# A minibinder against a DUF3347 domain-containing protein

A methionine lodged in a loop, between a proline and a tyrosine, was the most distinctive residue of this site. It belonged to a DUF3347 domain-containing protein from Sphingobacteriaceae, the target of a 64-residue helical minibinder. All structures and outcomes here are computational predictions, and none comes from an assay.

Target sequence: MKTFLFSIAMATIFLAACNSNSNQKIKNQTTANDTASGSRSEKQIAKSPVNEVISAYLQLKNALVNDDDKAAATAGNTLKTAAEKVMPSTLSPALAKVFKDITDDVKEHGEHIAANAGNIEHQREHFEMLSQEIYDLAKANEKSGQKLYYDHCPMYNNKKGGNWISETKTISNPYLGKKMTTCGSVQEELN

Starting binder: QGPGLELFKIARKQYMKDPEIQKLSEAEQDKKFLKMYKEGFKDEYKEYLEDLKEDKKGGKKNKN

Folding the sequences together gives this model.
């Protein structure tokens, strides 16, 4: 029974079909890499439509690591736009449920971050709340193929601490930035 | 213990995790930490100094 699950997962190696298919799909996808079954494979190869949301979140995180409030504002707009482009009907039922629960908050936080260039402390307040939503999303998106880390620094917010998601195991703190980039530790690996 | 002293201890512990700081002598580590804390965490540093004064009031009688 369980060995069949491994075989199926192995058989869905998705690399080759994805890139060729992004061509002029409007006309005819008469390419050999795109039979009717190709659309099912492309959903798996695309790793989930929420990957753009997570990518925009990581751009925002890295802007705050560098104390760059203007780049953070740009990334906040990108995050809002990425969340607006997700079609829940293209997601698995479990992922769609989580995305519907968090998407309004994600868009609101992205909008506030975008509106607050010149006030990085306010951007970081929104980023802390946003990180809780992205954690839920990343957990639900566990088959994304991207290894992520859930991090914690005890010094933020009067020792209540702050959490974030990162694409590297090495700690780069988005709350303290250049003041203390190394504050934090990995609490959980998200695969 | 006051919150300023507690946060200082946490901050120092986190700062010393940096491999580039770990290469330095203890004296240089403390010097760099204190400079960073005074300049980058000004309000927290003031709170730390206030808590130190309260601790020293409690310990004044044991020194001179």
């Amino acid at each position: 029974m369980k060995t069949f699950l491994f075989s199926i997962a192995m058989a869905t190696i998705f690399l080759a079909a994805c890139n060729s298919n992004s061509n002029q799909k409007i006309k005819n996808q008469t390419t050999a890499n795109d039979t009717a079954s190709g659309s099912r494979s492309e959903k798996q190869i695309a790793k989930s439509p929420v990957n753009e949301v997570i990518s925009a979140y990581l751009q925002l995180k890295n802007a705050l690591v560098n104390d760059d409030d203007k780049a953070a504002a740009t990334a906040g707009n990108t995050l809002k736009t990425a969340a607006e482009k997700v079609m829940p009907s293209t997601l698995s039922p479990a992922l769609a449920k989580v995305f519907k629960d968090i998407t309004d908050d994600v868009k609101e936080h992205g909008e506030h971050i975008a509106a607050n260039a010149g006030n990085i402390e306010h951007q970081r307040e929104h980023f802390e709340m946003l990180s809780q939503e992205i954690y839920d999303l990343a957990k639900a998106n566990e088959k994304s193929g991207q290894k992520l880390y859930y991090d914690h620094c005890p010094m933020y917010n009067n020792k209540k601490g702050g959490n974030w998601i990162s694409e590297t195991k090495t700690i780069s703190n988005p709350y303290l930035g250049k003041k203390m980039t190394t504050c934090g530790s990995v609490q959980e690996e998200l695969n | 213990q006051g919150p300023g002293l507690e946060l200082f201890k946490i901050a120092r512990k986190q700062y010393m995790k940096d491999p580039e700081i770990q290469k330095l002598s203890e004296a240089e580590q403390d010097k760099k930490f204190l400079k960073m804390y005074k300049e980058g965490f000004k309000d927290e540093y003031k709170e730390y100094l206030e808590d130190l004064k309260e601790d020293k009031k409690g310990g004044k009688k044991n020194k001179n």

That methionine was the target's M155, in a site made of loops: P154 to K159 on one stretch of chain, L176 to G184 on another. In the starting model, the binder's first helix laid L7, I10 and A11 against M155, while Q14 and K17 hydrogen-bonded to the backbone of the target's G184. From the third helix and the loop after it, binder residues M36, G40 and F41 met the target's K179. Each trial altered the running best, initially this design.

## 1. Positions 11 and 36

A to L at position 11, together with M to I at position 36, greatly reduced predicted binding. The binder's A11 had rested against the target's M155, and M36 against K179, but the variant could not be placed with confidence. Leucine may have been too large for the space by M155, although the effects of the two substitutions could not be separated.

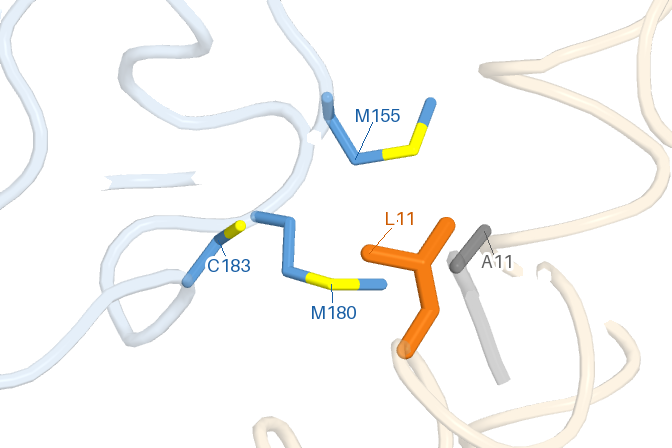
A to L at position 11 near the target's M155, M180 and C183, with the old side chain gray, the new one orange and target residues blue. Throughout, dashed lines are the polar contacts of just the one model drawn; a bond that most other predictions lack is treated as absent in the text.

## 2. Positions 14 and 36

Introduced into the running best, Q to A at position 14 and M to I at position 36 produced a loss in computed binding. Again no reliable pose emerged. The binder's Q14 had lain against the target's P154 and C183 and hydrogen-bonded with T182 and G184. Alanine has neither the reach nor the polar tip of glutamine, but the isoleucine could also have been responsible.

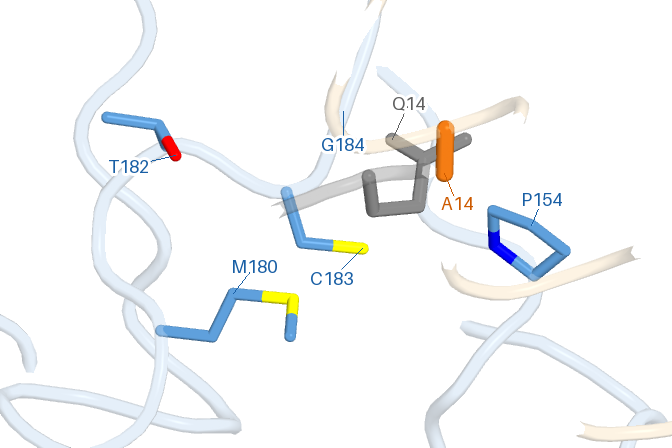
Q to A at position 14, with the target's P154, T182, C183 and G184.

## 3. Position 7

Predicted affinity after L to F at position 7 was roughly maintained, so the leucine stayed. The ring met the same target residues, M155 and K159, while the binder's F41 lost touch with M180. A larger hydrophobe seemed to fit this part of the first helix without adding much.

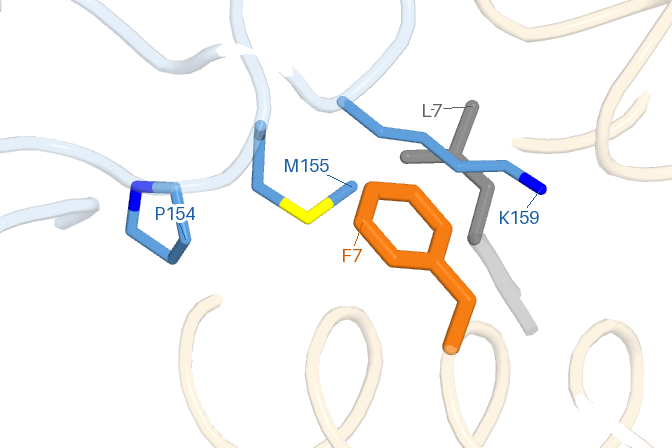
L to F at position 7, with the target's P154, M155 and K159.

## 4. Position 14

With Q to E at position 14, the binder was predicted to bind better, and this became the running best. Glutamate kept the contact with the target's C183 and the hydrogen bond to the G184 backbone, but lost the P154 contact and the bond to T182. A carboxylate is a strong acceptor for a backbone NH, which may have helped, though the contacts alone did not explain the gain.

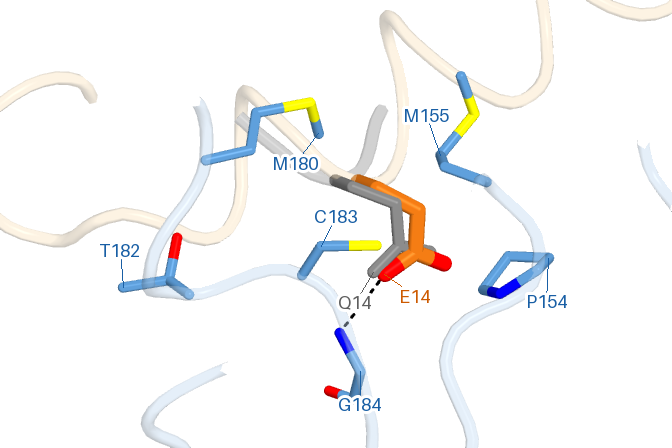
Q to E at position 14, with the target's P154, T182, C183 and G184.

## 5. Position 17

Relative to the running best, K to P at position 17 strongly disfavored complex formation in the model. The lysine had hydrogen-bonded to the backbone of the target's G184, and the variant had no dependable pose. Proline cannot donate that bond, and it may also have distorted the end of the first helix.

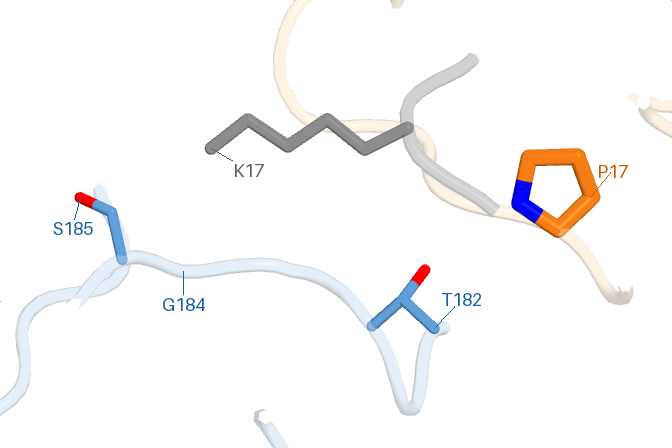
K to P at position 17, laid onto the earlier design's pose, with the target's T182, G184 and S185.

## 6. Position 36

Substituting M to L at position 36 reduced predicted binding. In the running best, this methionine on the third helix nestled against the target's K179 and M180, whereas leucine only grazed them. The shorter, branched side chain probably could not follow the same path to the loop.

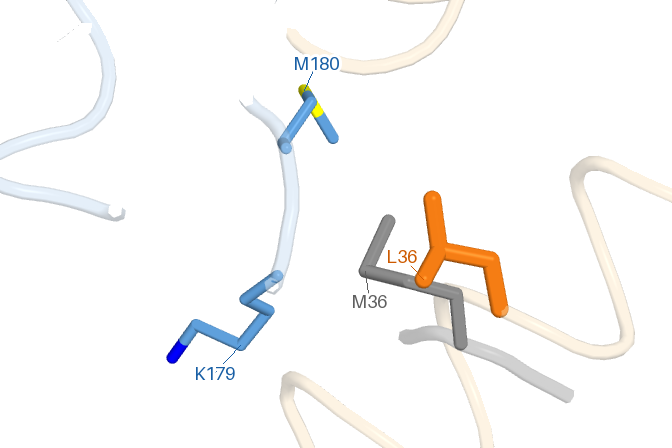
M to L at position 36, with the target's K179 and M180.

## 7. Position 7

Introducing L to W at position 7 produced no net change in computed binding, and it was not kept. The indole covered the target's M155 and K159, as leucine had, and extended to P154. As with phenylalanine, extra surface alone appeared to buy little.

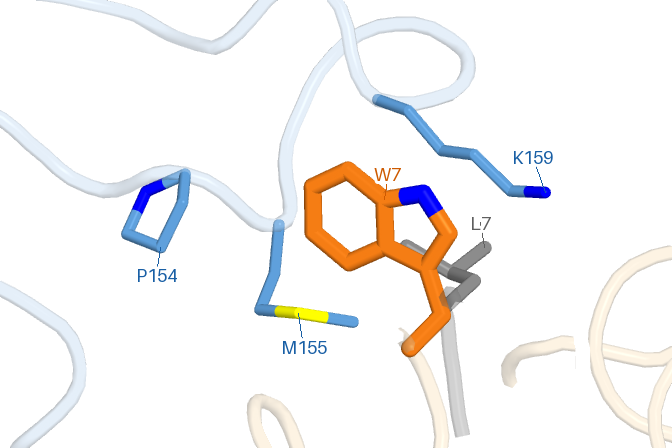
L to W at position 7, with the target's P154, M155 and K159.

## 8. Position 36

Expected affinity decreased following M to F at position 36. The ring still lay against the target's K179 and M180, but the binder's Y15 and F41 both lost contact with M180. A salt bridge from the binder's E6 to K159, present at the start and since lost, returned without making up the difference. The rigid ring may have displaced its neighbors where methionine could bend around them.

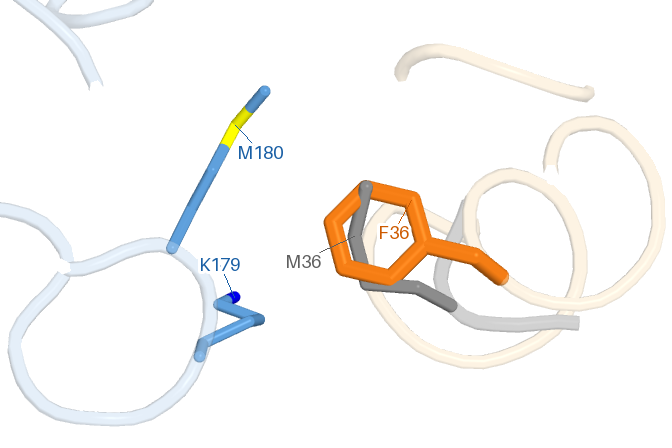
M to F at position 36, with the target's K179 and M180.

## 9. Position 7

With L to Y at position 7, the binder was modelled as binding better, and the tyrosine was carried forward. It retained the packing against the target's M155 and K159 and added a hydrogen bond to the backbone of P154. Since neither phenylalanine nor tryptophan had helped, the hydroxyl was the likely source of the gain.

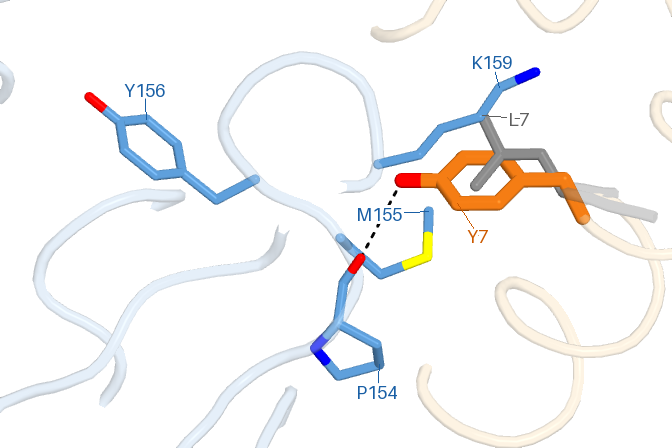
L to Y at position 7, with the target's P154, M155, Y156 and K159.

## 10. Position 11

Against the running best, A to N at position 11 was predicted to disfavor the complex heavily. Alanine's methyl had sat against the target's M155, and with asparagine the binder's placement became uncertain. This time the substitution stood alone. Like the earlier leucine, asparagine probably needed more room than was available, and it also brought a polar amide to a greasy surface.

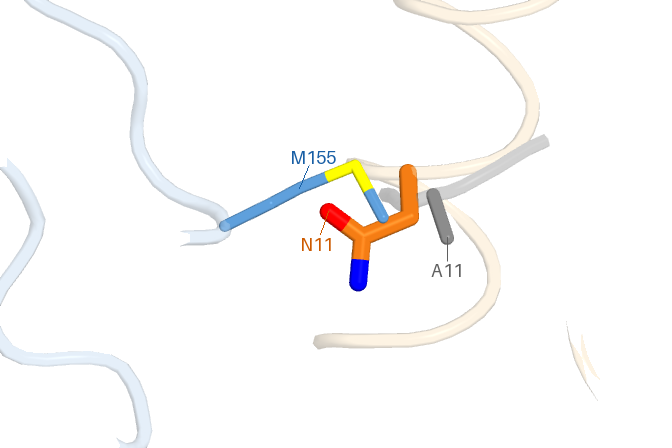
A to N at position 11, with the target's M155.

## 11. Position 41

The F to E substitution at position 41 sharply reduced computed binding. From its loop, the phenylalanine had bridged the target's M155, L176, K179 and M180. Glutamate exchanged all of this for a salt bridge with K179, and the binder's Y7 moved its hydrogen bond from the backbone of P154 to that of M155. An ion pair was apparently poor compensation for uncovering the hydrophobic center of the site.

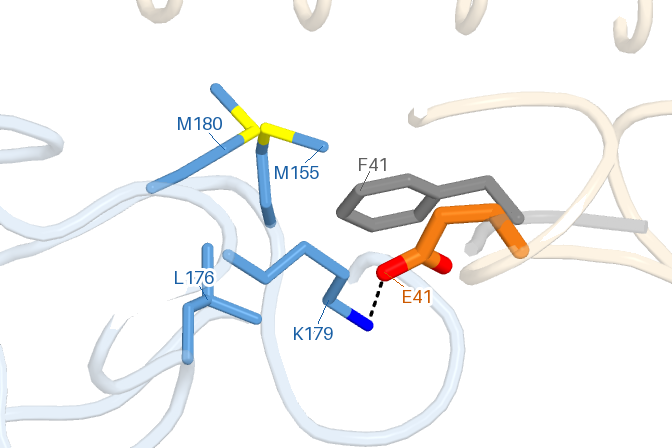
F to E at position 41, with the target's M155, L176, K179 and M180.

## 12. Position 18

Introducing D to Q at position 18 produced a loss in predicted binding. Both residues, in the loop after the first helix, rested against the target's T182, so the contacts offered no explanation. Aspartate's charge or shorter reach may have suited the local turn better.

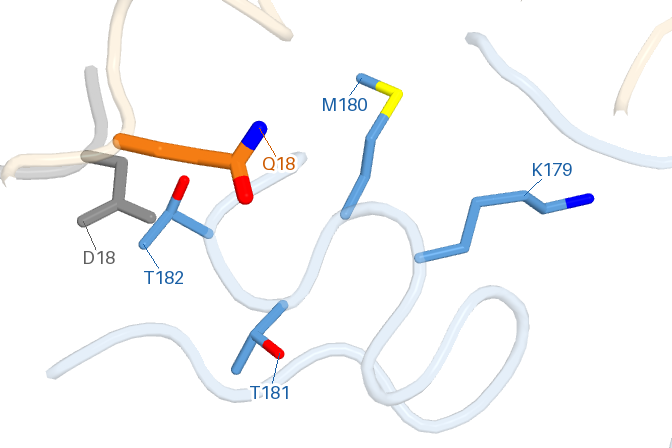
D to Q at position 18, with the target's M180, T181 and T182.

## 13. Position 17

Modelled affinity decreased after K to R at position 17. Arginine lost the hydrogen bond to the target's G184 backbone and merely brushed G184 and S185. Elsewhere, the binder's Y7 switched its bond from P154 to M155, M36 left K179, and E6 replaced E47 as the salt-bridge partner of K159. Positive charge alone was evidently insufficient, and lysine's compact tip probably fitted the backbone better.

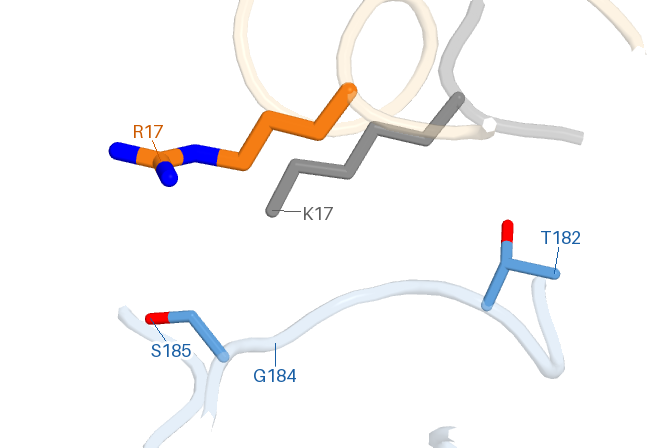
K to R at position 17, with the target's T182, G184 and S185.

## 14. Position 7

With Y to F at position 7, the binder was expected to bind worse. The ring remained against the target's M155 and K159, but the hydrogen bond to the P154 backbone disappeared. Because only the hydroxyl had been removed, this was the cleanest evidence that it accounted for tyrosine's advantage.

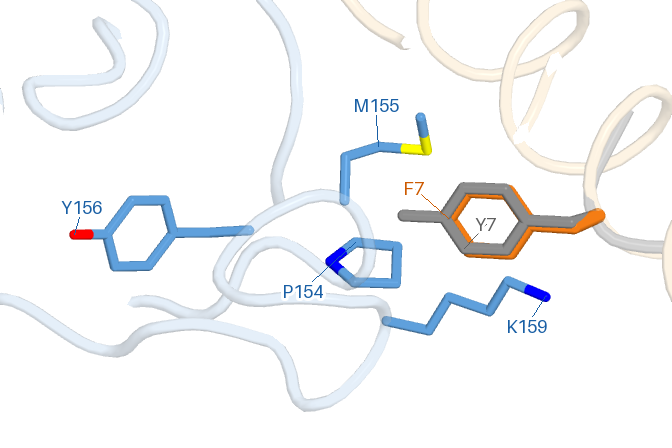
Y to F at position 7, with the target's P154, M155, Y156 and K159.

## 15. Position 40

Relative to the running best, G to V at position 40 favored complex formation in the model, and the valine was retained. Glycine, on the third helix, had used its backbone to hydrogen-bond with the target's K179, whereas valine packed against that lysine. The binder's M36 and F41 withdrew from K179 and D18 from T182, while E14 gained a backbone hydrogen bond with T182. Valine may have given the lysine's aliphatic stem a better surface, though these rearrangements could also have contributed.

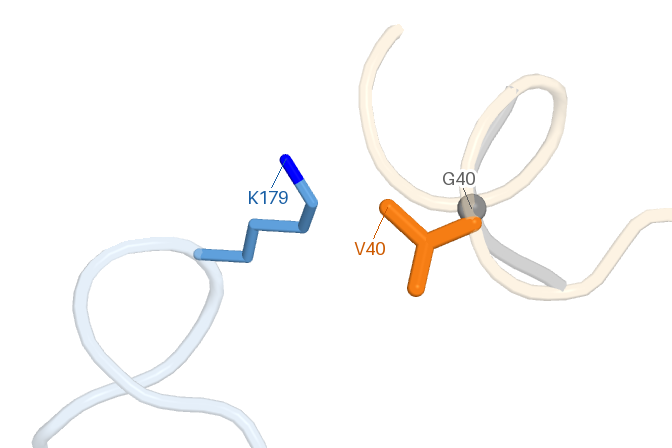
G to V at position 40, with the old binder laid onto the new pose and the target's K179.

## 16. Position 59

The G to K substitution at position 59 did essentially nothing to predicted binding and was dropped. Neither residue, on the binder's fourth helix, made lasting contact with the target, which probably explained the indifference.

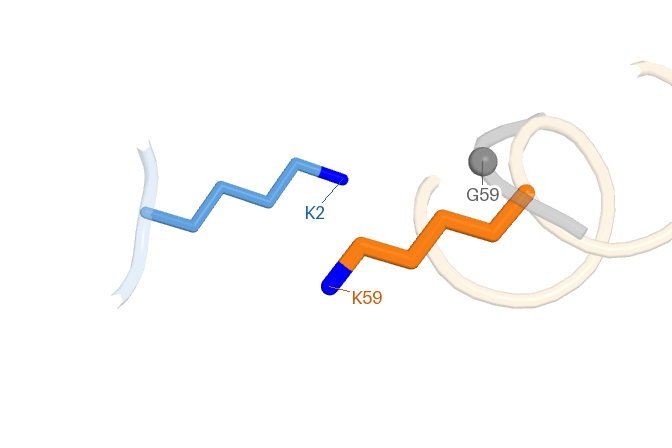
G to K at position 59, with the old binder laid onto the new pose and the target's K2.

## 17. Position 36

Introduced into the running best, M to Y at position 36 produced a large loss in computed binding. Tyrosine traded methionine's packing against the target's M180 for a hydrogen bond to the K179 backbone, and the whole binder shifted. Its E6 and I10 now met K159, and E14 met M155, but Y7 lost its bond to P154, E14 its bond to T182, and F41 its contact with L176. The new hydrogen bond seemed to come at the expense of the overall fit.

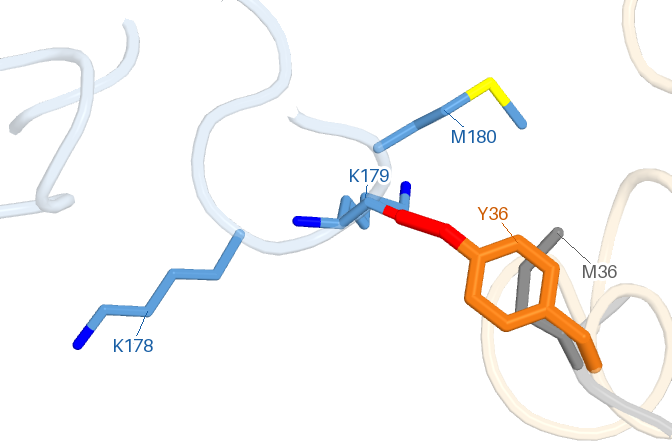
M to Y at position 36, with the old binder laid onto the new pose and the target's K178, K179 and M180.

## 18. Positions 11 and 44

Predicted affinity increased following A to G at position 11 together with E to D at position 44, and both were kept. Glycine only skimmed the target's M155 and M180, while the neighboring I10 regained contact with M155. On the fourth helix, aspartate formed a salt bridge with the target's K159, which glutamate had scarcely touched. Relief of crowding, the new ion pair, or both could have been responsible.

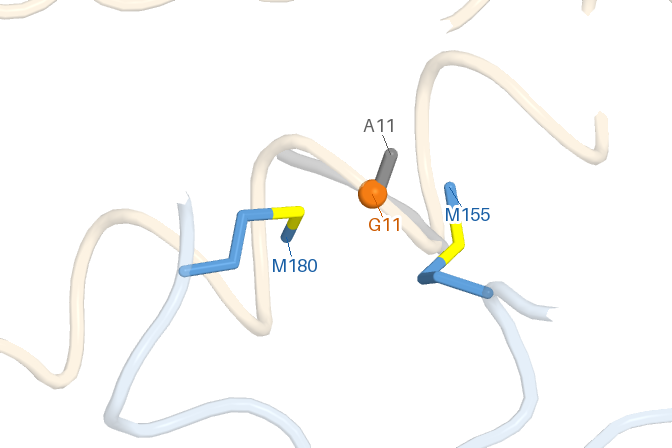
A to G at position 11, with the target's M155 and M180.

## The final design

The overall best came from trial 18 and differed from the start by Y7, G11, E14, V40 and D44. It was predicted to bind far better than the starting design, with a confidently modelled interface.

Final binder: QGPGLEYFKIGRKEYMKDPEIQKLSEAEQDKKFLKMYKEVFKDDYKEYLEDLKEDKKGGKKNKN

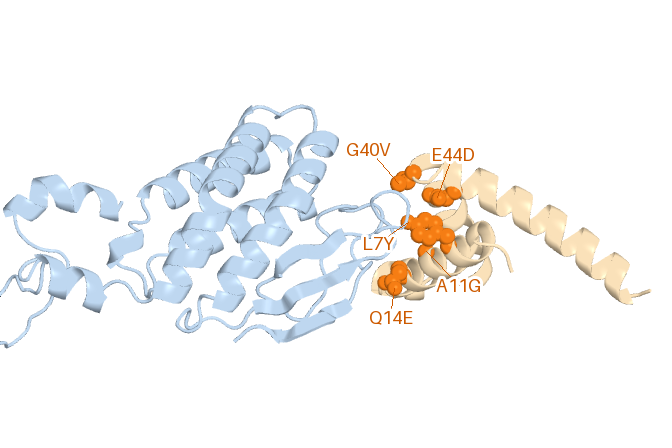
The final complex, with the target pale blue, the binder pale orange and the side chains that differ from the start as orange spheres.

## What the predictions favored

The models favored hydrophobic cover for the target's M155, L176 and M180. The binder's F41 spanned this patch, supported by I10 at M155 and by Y15 and M36 at M180. Position 36 did best as a flexible methionine, ahead of leucine and the aromatics. Position 11 appeared to need a very small residue, alanine or glycine.

Around that center, the predictions favored well-placed hydrogen bonds to the loops. Binder position 7 wanted tyrosine, for the target's P154 backbone, while glutamate at 14 and lysine at 17 suited the G184 backbone. Aspartate at 18, bonded to T182 in the final model, outperformed glutamine. The target's lysines were met in different ways, K179 by valine at 40 and K159 by salt bridges from D44 and E47, although D44 was never tested alone.

The predictions argued against enlarging position 11, putting a ring at 36, replacing F41 with an acid, or exchanging K17 for proline or arginine. New polar contacts did not pay when the packing around the target's methionines was lost in making them.